Biochemist: The target is the recombination protein NinB from Sphingobacterium, or possibly one domain of it.

Target sequence: MGLIYFGSVMDGALKIRNKNALVLDLQSLEGKEIEIRISKKKKTRSNEQNRYYWGVVVPIVKQGLIDAGYSREKINNSEIIHELLKSMFCPKEELINEDTGEILVLPPTTTSNSTSQMMDYFEDIKRWCAENLGVYIPEPNEQTSLFVD

Starting binder: MKKYKLNKPYTKEELLDLFDEGMDKLAERRGMSEDEKNWMGDYYRDRLEAAPDENAAAYLEEVMNDDLG

The predicted pose of the binder on its target:
């Protein structure tokens, strides 16, 4: 339930990201006893999935949307492409008002997907791109021209 | 038009710090969760770290303009 900071250990020393925020948080804790927990950063996605998604899938979808006529200015950022894909293909939770039947759709979760869920996510994206943009996203073993320049 | 431009030579350690700063700003601007920030950020950070030193500055400028822009 405490504050969370990320960092690394180099030569036995702790290097913390976002030191200015840390200083401010420590000021608010002045004079108090604190508990510090340090753990290895968890990784929920394989390096191969990470490279495929950000290095192959996202760039191809971005270019496919540009070629289809969407404004480059609006989709210039890879994070925007990610949010679009997540909105379209990540599972959504629904809240149902049992009295009226009204449904509220919650935003897609930011919880990390399992390897199997990530494969399903990629398959949905590949299918949509082929059907709606006429764009082929290569399998992880097929990437070629995207990295030639 | 590119907006991010480095104004002097930087070491790779300094370039990684500049990237972390840029990623923090993007996450704040876009309301990214820590998980999504790390997912995207770790990919680009790993590539910057692996880049040859003579290419790292150009790579950072490209990423800051084309992926984090």
């Amino acid at each position: 339930m405490g504050l969370i900071y990320f960092g690394s250990v180099m030569d036995g020393a702790l290097k913390i990201r976002n030191k200015n925020a840390l200083v401010l948080d420590l000021q608010s804790l002045e004079g108090k006893e604190i508990e510090i927990r340090i753990s290895k950063k968890k990784k929920t996605r394989s390096n191969e999935q990470n490279r495929y998604y950000w290095g192959v899938v996202v760039p191809i979808v971005k270019q496919g949307l540009i070629d289809a006529g969407y404004s480059r200015e609006k989709i210039n950022n890879s994070e925007i492409i990610h949010e679009l894909l997540k909105s379209m293909f990540c599972p959504k939770e629904e809240l149902i008002n049992e009295d009226t039947g009204e449904i509220l759709v919650l935003p897609p979760t930011t919880t990390s997907n399992s390897t199997s869920q990530m494969m399903d996510y990629f398959e949905d994206i590949k299918r949509w791109c082929a059907e709606n943009l006429g764009v082929y996203i290569p399998e992880p073993n097929e990437q070629t021209s995207l990295f030639v320049d | 038009m590119k907006k991010y431009k480095l104004n002097k030579p930087y070491t790779k350690e300094e370039l990684l710090d500049l990237f972390d700063e840029g990623m923090d700003k993007l996450a704040e601007r876009r309301g990214m969760s820590e998980d999504e920030k790390n997912w995207m950020g770790d990919y680009y950070r790993d590539r910057l770290e692996a880049a040859p030193d003579e290419n790292a500055a150009a790579y950072l400028e490209e990423v800051m303009n084309d992926d984090l822009g």

Structural biologist: The structures and binding effects here are all computed estimates that experiments would have to confirm.

Biochemist: Is this binder improved by Asp66Leu?

Structural biologist: It appears not; predicted binding hardly changes. Asp66, in the binder's third helix, only grazes the target's Lys62, Asn76 and Asn77. Leucine does the same and also brushes Ser78, so it seems to find little to bury itself against. The starting design remains the baseline.

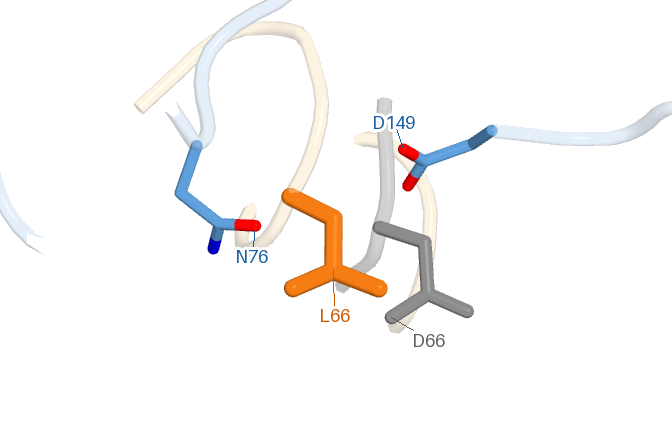
Asp66Leu near the target's Asn76 and Asp149, with the old side chain gray, the new one orange and target residues blue. The close-ups each come from a single predicted structure, whose polar contacts are dashed; the description keeps to bonds found in a majority of the models.

Biochemist: Say whether Glu36Asp hurts or helps binding.

Structural biologist: It helps greatly, by prediction. Glu36, in the second helix, hydrogen-bonds to the target's His82 and forms a salt bridge with Lys86, close to the like-charged Glu83. Aspartate keeps all of that, but rests against His82 instead of Lys86. Being one methylene shorter, it may make the same bonds with a snugger fit and less flexibility to lose. This becomes the baseline.

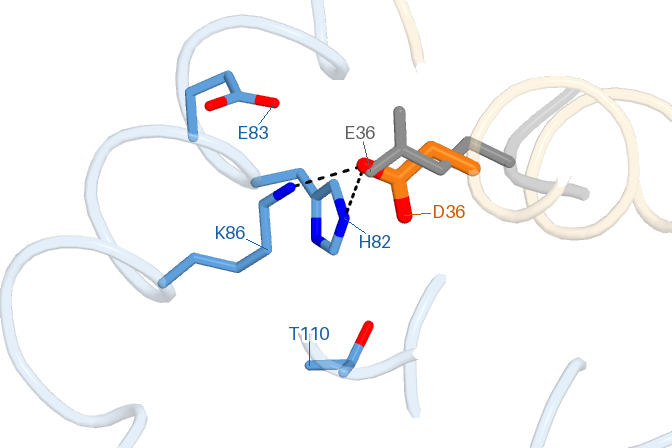
Glu36Asp with the target's His82, Glu83 and Lys86.

Biochemist: Does Arg30Lys+Gly69Glu confer improved recognition of the target?

Structural biologist: No, predicted recognition worsens. Lysine at 30, in the first helix, still touches the target's Glu79 but lacks arginine's salt bridge, despite having the same charge. Terminal residue 69 keeps its backbone hydrogen bond to the target's Asn77. Some bonds form elsewhere, while binder Asp66 loses a hydrogen bond that it makes to Asn76 in the current baseline. The missing salt bridge is a plausible cause, though the edits come together.

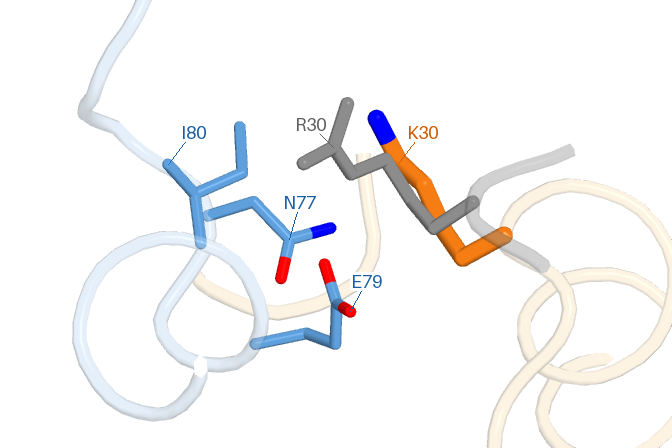
Arg30Lys with the target's Asn77, Glu79 and Ile80.

Biochemist: Does Asp17Glu+Asp35Glu make this a weaker binder?

Structural biologist: Yes, much weaker in the prediction, with no reliable bound arrangement. In the baseline, first-helix Asp17 skims the target's Asn18 and Lys19, while second-helix Asp35 pairs with the target's Arg45 and lies against Thr111. Both edits preserve charge, so the extra length may be the trouble, at either site or both.

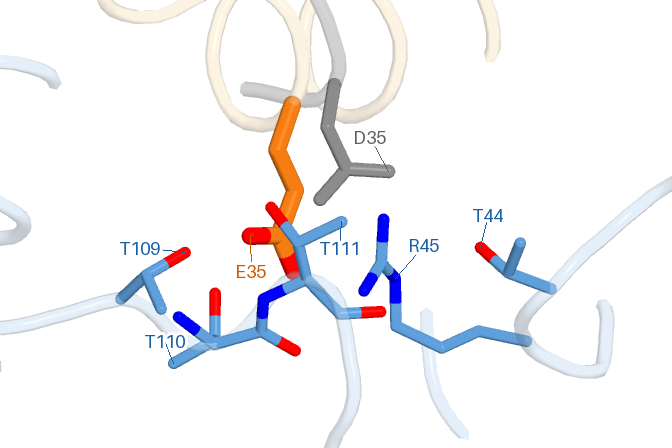
Asp35Glu, laid onto the earlier design's pose, with the target's Arg45, Thr110 and Thr111.

Biochemist: Is the binder improved by Glu21Phe?

Structural biologist: Apparently not; computed binding is about the same. Glu21, in the first helix, makes only glancing contact with the target's Asn18, and phenylalanine finds no lasting partner. An aromatic ring presumably gains nothing without a surface to cover. The baseline stands.

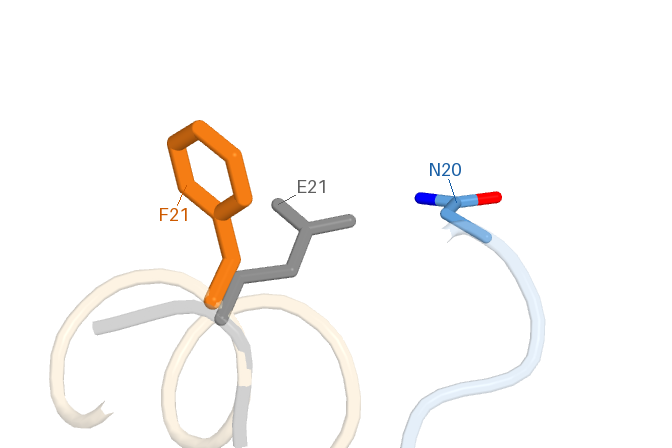
Glu21Phe near the target's Asn20.

Biochemist: Does Glu34Ala+Tyr43Arg hurt or help?

Structural biologist: It is predicted to hurt badly, and the binder can no longer be placed with confidence. Both positions are in the second helix. Glu34 merely brushes the target's Phe6, whereas Tyr43 lies against the target's Arg51, Trp54 and Gly55. Arginine there would remove an aromatic face and put positive charge beside Arg51, making it the likelier culprit, though it isn't tested alone.

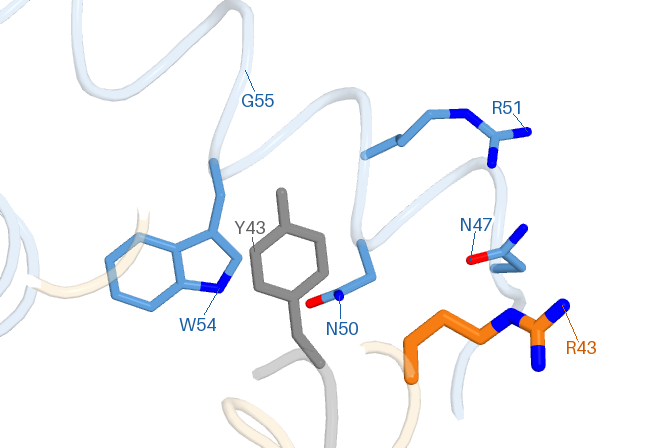
Tyr43Arg with the target's Arg51, Trp54 and Gly55.

Biochemist: Does Arg30Gln+Asp67Lys improve recognition?

Structural biologist: No, modelled recognition declines. Glutamine touches the target's Glu79 but cannot form a salt bridge. Asp67, in the third helix, pairs with the target's Lys62 and hydrogen-bonds to Ser78; lysine retains only the backbone link to Ser78. The binder's Asp66 and Gly69 also lose bonds to the target's Asn76 and Asn77, despite new bonds elsewhere. Each edit breaks a charge pair, so either could contribute.

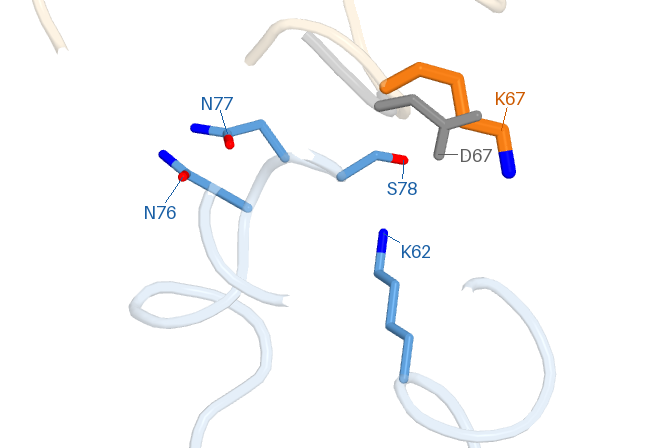
Asp67Lys with the target's Lys62, Asn76, Asn77 and Ser78.

Biochemist: Does Leu26Ile weaken binding?

Structural biologist: Yes, predicted binding is far weaker. Leu26, in the first helix, just reaches the target's Asn77, and isoleucine makes no consistent contact. That small loss hardly explains the result. However, the binder's Asp66 and Asp67 also lose hydrogen bonds to the target's Asn76 and Ser78, with gains elsewhere. Perhaps branching close to the backbone alters how the binder's helices fit together.

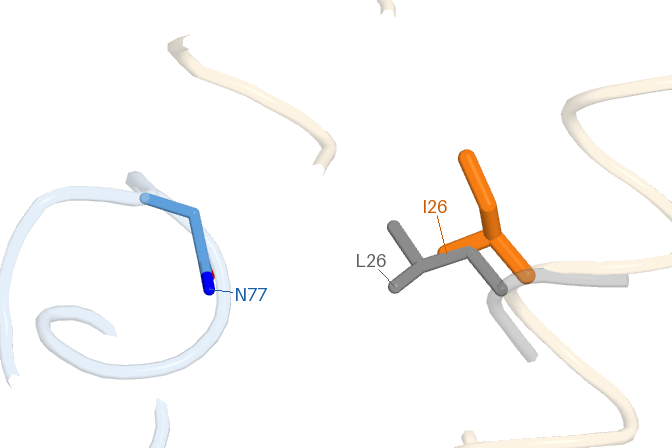
Leu26Ile near the target's Asn77.

Biochemist: Is the binder improved by Tyr43Arg+Asp66Glu?

Structural biologist: It appears not; predicted binding falls sharply, leaving no dependable model of the complex. Lengthening Asp66 could disturb its hydrogen bonds to the target's Asn76. But Tyr43Arg has now given this result with different partners, which strengthens the inference that the target's Arg51, Trp54 and Gly55 suit an aromatic ring better than a positive charge.

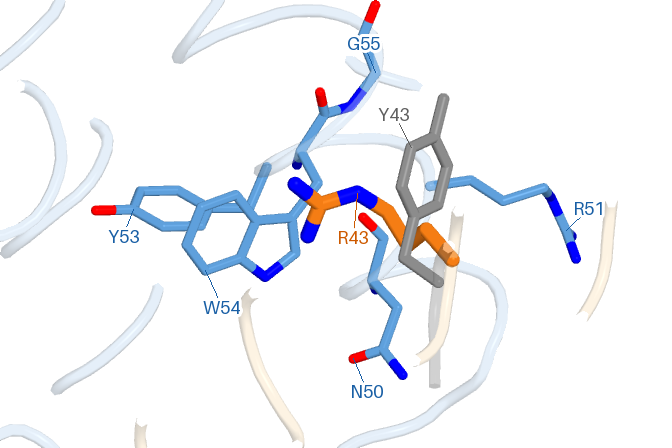
Tyr43Arg, laid onto the earlier design's pose, with the target's Arg51, Trp54 and Gly55.

Biochemist: Say whether Met32Arg hurts or helps.

Structural biologist: It hurts greatly in the model. Met32, in the loop between the first two helices, leans on the target's Glu79. Arginine keeps that contact and adds a salt bridge, but the binder's Asp66, Asp67 and Gly69 lose hydrogen bonds to the target's Asn76, Ser78 and Asn77. The new charge pair may come at the cost of shifting the binder's tail.

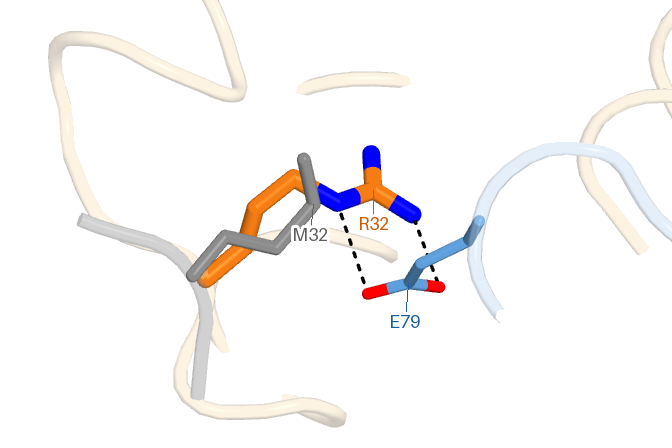
Met32Arg with the target's Glu79.

Biochemist: Does Glu13Asp+Arg45Trp confer improved recognition?

Structural biologist: Yes, predicted recognition improves. In the first helix, Glu13 scarcely meets the target's Lys15, whereas aspartate forms a salt bridge with it. In the second, the binder's Arg45 sits against the target's Arg17, positive beside positive. Tryptophan keeps the contact without the repulsion, and its ring is well suited to an arginine neighbor. Binder Asp17 also gains hydrogen bonds to the backbone of the target's Asn18 and Lys19. The credit can't be divided, and both edits enter the baseline.

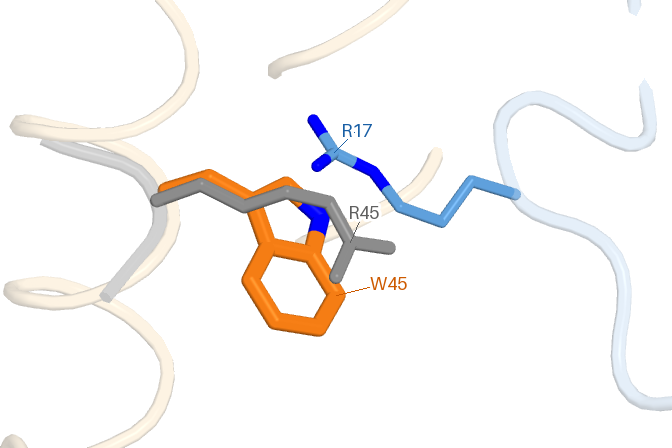
Arg45Trp with the target's Arg17.

Biochemist: Does Asp17Asn+Arg30Ala make it a weaker binder?

Structural biologist: Yes, it is expected to be weaker. Binder Asp17 now has a salt bridge with the target's Lys19 as well as those backbone bonds; neutral asparagine keeps only the bond to the Lys19 backbone. Alanine at 30 still touches the target's Glu79 but gives up its charge pairing. Either lost salt bridge could account for the decline.

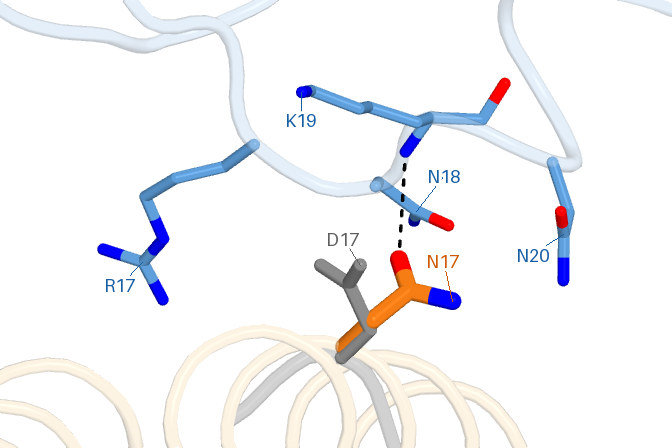
Asp17Asn with the target's Arg17, Asn18, Lys19 and Asn20.

Biochemist: Is the binder improved by Leu26Phe?

Structural biologist: It appears not; computed binding worsens. Phenylalanine makes fuller contact than leucine, settling against the target's Asn77 and Glu79. Yet binder Asp67 loses its salt bridge to Lys62 and its backbone bond to Ser78, and Asp66 its backbone bond to Asn76. The rigid ring may nudge the third helix out of position.

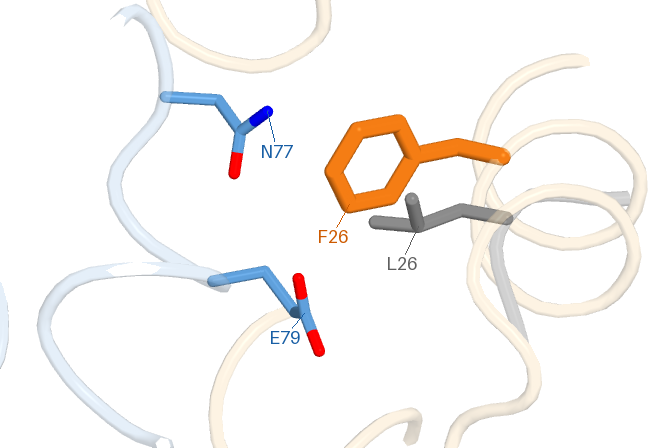
Leu26Phe with the target's Asn77 and Glu79.

Biochemist: Does Arg30Trp+Asp67Leu hurt or help?

Structural biologist: It hurts severely, according to the prediction. Tryptophan covers the target's Glu79 and Ile80 but offers no charge. Leucine at 67 loses the links to the target's Lys62 and Ser78, making a backbone bond to Asn77 instead, and the binder's Asp66 and Gly69 lose backbone bonds too. Hydrophobic bulk seems a poor substitute for these polar interactions.

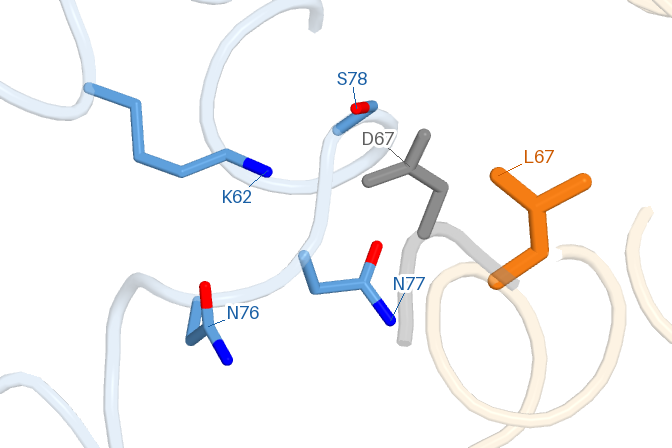
Asp67Leu with the target's Lys62, Asn76, Asn77 and Ser78.

Biochemist: Does Arg30Asn+Met40Phe improve recognition?

Structural biologist: No, predicted recognition is far worse, and the binder's placement becomes uncertain. Asparagine can't supply Arg30's salt bridge to the target's Glu79. Met40, in the second helix, nestles against the target's Trp54, Ser78 and Glu79, where a stiff ring might not fit. Other Arg30 replacements still yield a bound model, which casts suspicion on Met40Phe without isolating it.

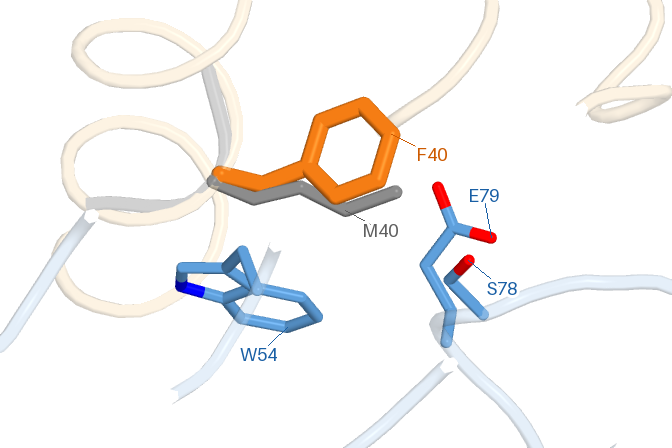
Met40Phe with the target's Trp54, Ser78 and Glu79.

Biochemist: Does Asp17Leu+Asn38Phe weaken binding?

Structural biologist: Yes, greatly, as modelled. Leucine has no stable contact, forfeiting aspartate's bonds to the target's Asn18 and Lys19. In the second helix, phenylalanine keeps Asn38's contact with the target's Phe6 and adds Arg17, while binder Asp24 loses a hydrogen bond to Asn18. The added ring contact probably can't repay the polar losses, although the ring might itself be disruptive.

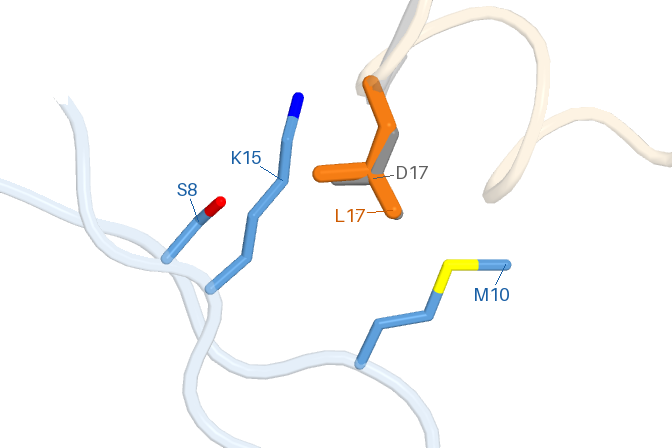
Asp17Leu, with the old binder laid onto the new pose, near the target's Ser8, Met10 and Lys15.

Biochemist: Is the binder improved by Leu26Met+Ala50Glu?

Structural biologist: It appears so; predicted binding strengthens. Methionine reaches the target's Glu79, and its flexible, unbranched chain may fit where isoleucine and phenylalanine disturb the tail. Ala50, in the second helix, has no regular partner, but glutamate forms a salt bridge with the target's Arg51. Binder Arg30 gains contact with Ile80. On the cost side, binder Arg47 comes near the like-charged Arg51, and Asp17 loses its hydrogen bonds to the target's backbone, though it still pairs with Lys19. Neither edit is tested alone, and both are kept.

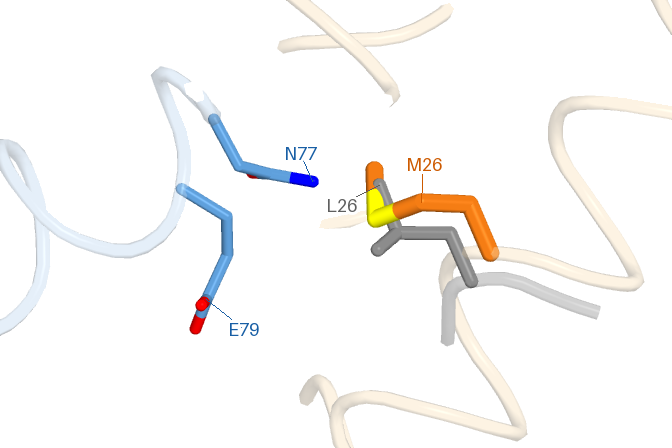
Leu26Met with the target's Asn77 and Glu79.

Biochemist: Which design is best overall?

Structural biologist: That one, which carries Glu13Asp+Leu26Met+Glu36Asp+Arg45Trp+Ala50Glu. It is predicted to bind far better than the starting design, with a confidently modelled interface.

Final binder: MKKYKLNKPYTKDELLDLFDEGMDKMAERRGMSEDDKNWMGDYYWDRLEEAPDENAAAYLEEVMNDDLG

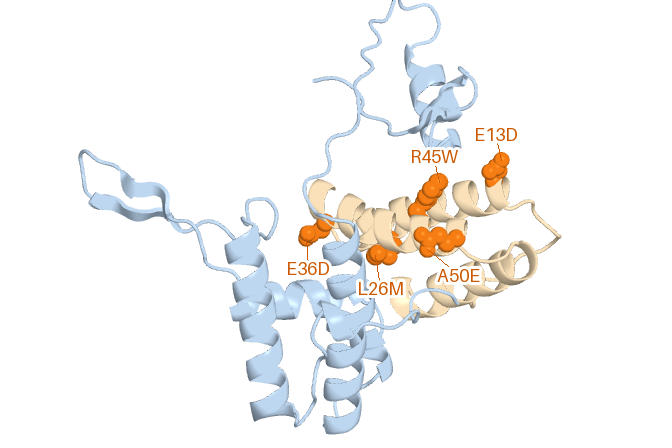
The final complex, with the target pale blue, the binder pale orange and side chains that differ from the start as orange spheres.

Biochemist: What does this target want from a binder?

Structural biologist: The predictions favor an aromatic and hydrophobic center on the binder's second helix, with Trp39, Met40 and Tyr43 gathered around the target's Trp54. Trp39 also meets the target's Tyr53, His82 and Met118, but is never edited, so its importance is inferred from contacts.

Around that center, they favor acids facing the target's basic residues: Asp13 with Lys15, Asp17 with Lys19, Asp35 with Arg45, Asp36 with Lys86, Glu50 with Arg51 and Asp67 with Lys62. Length matters, most clearly at 36, where aspartate beats glutamate. Binder Trp45 appears to suit the target's Arg17, while Arg30, Met26 and Met32 suit its Glu79.

The predictions argue against arginine at binder position 32 and probably 43, isoleucine or phenylalanine at 26, and probably a ring at 40. Replacing Arg30 always accompanies a decline, though only in paired edits. Finally, they favor preserving the hydrogen bonds from binder residues 66 to 69 to the target's Asn76, Asn77 and Ser78, since a new contact elsewhere can cost more than it brings if it dislodges that tail.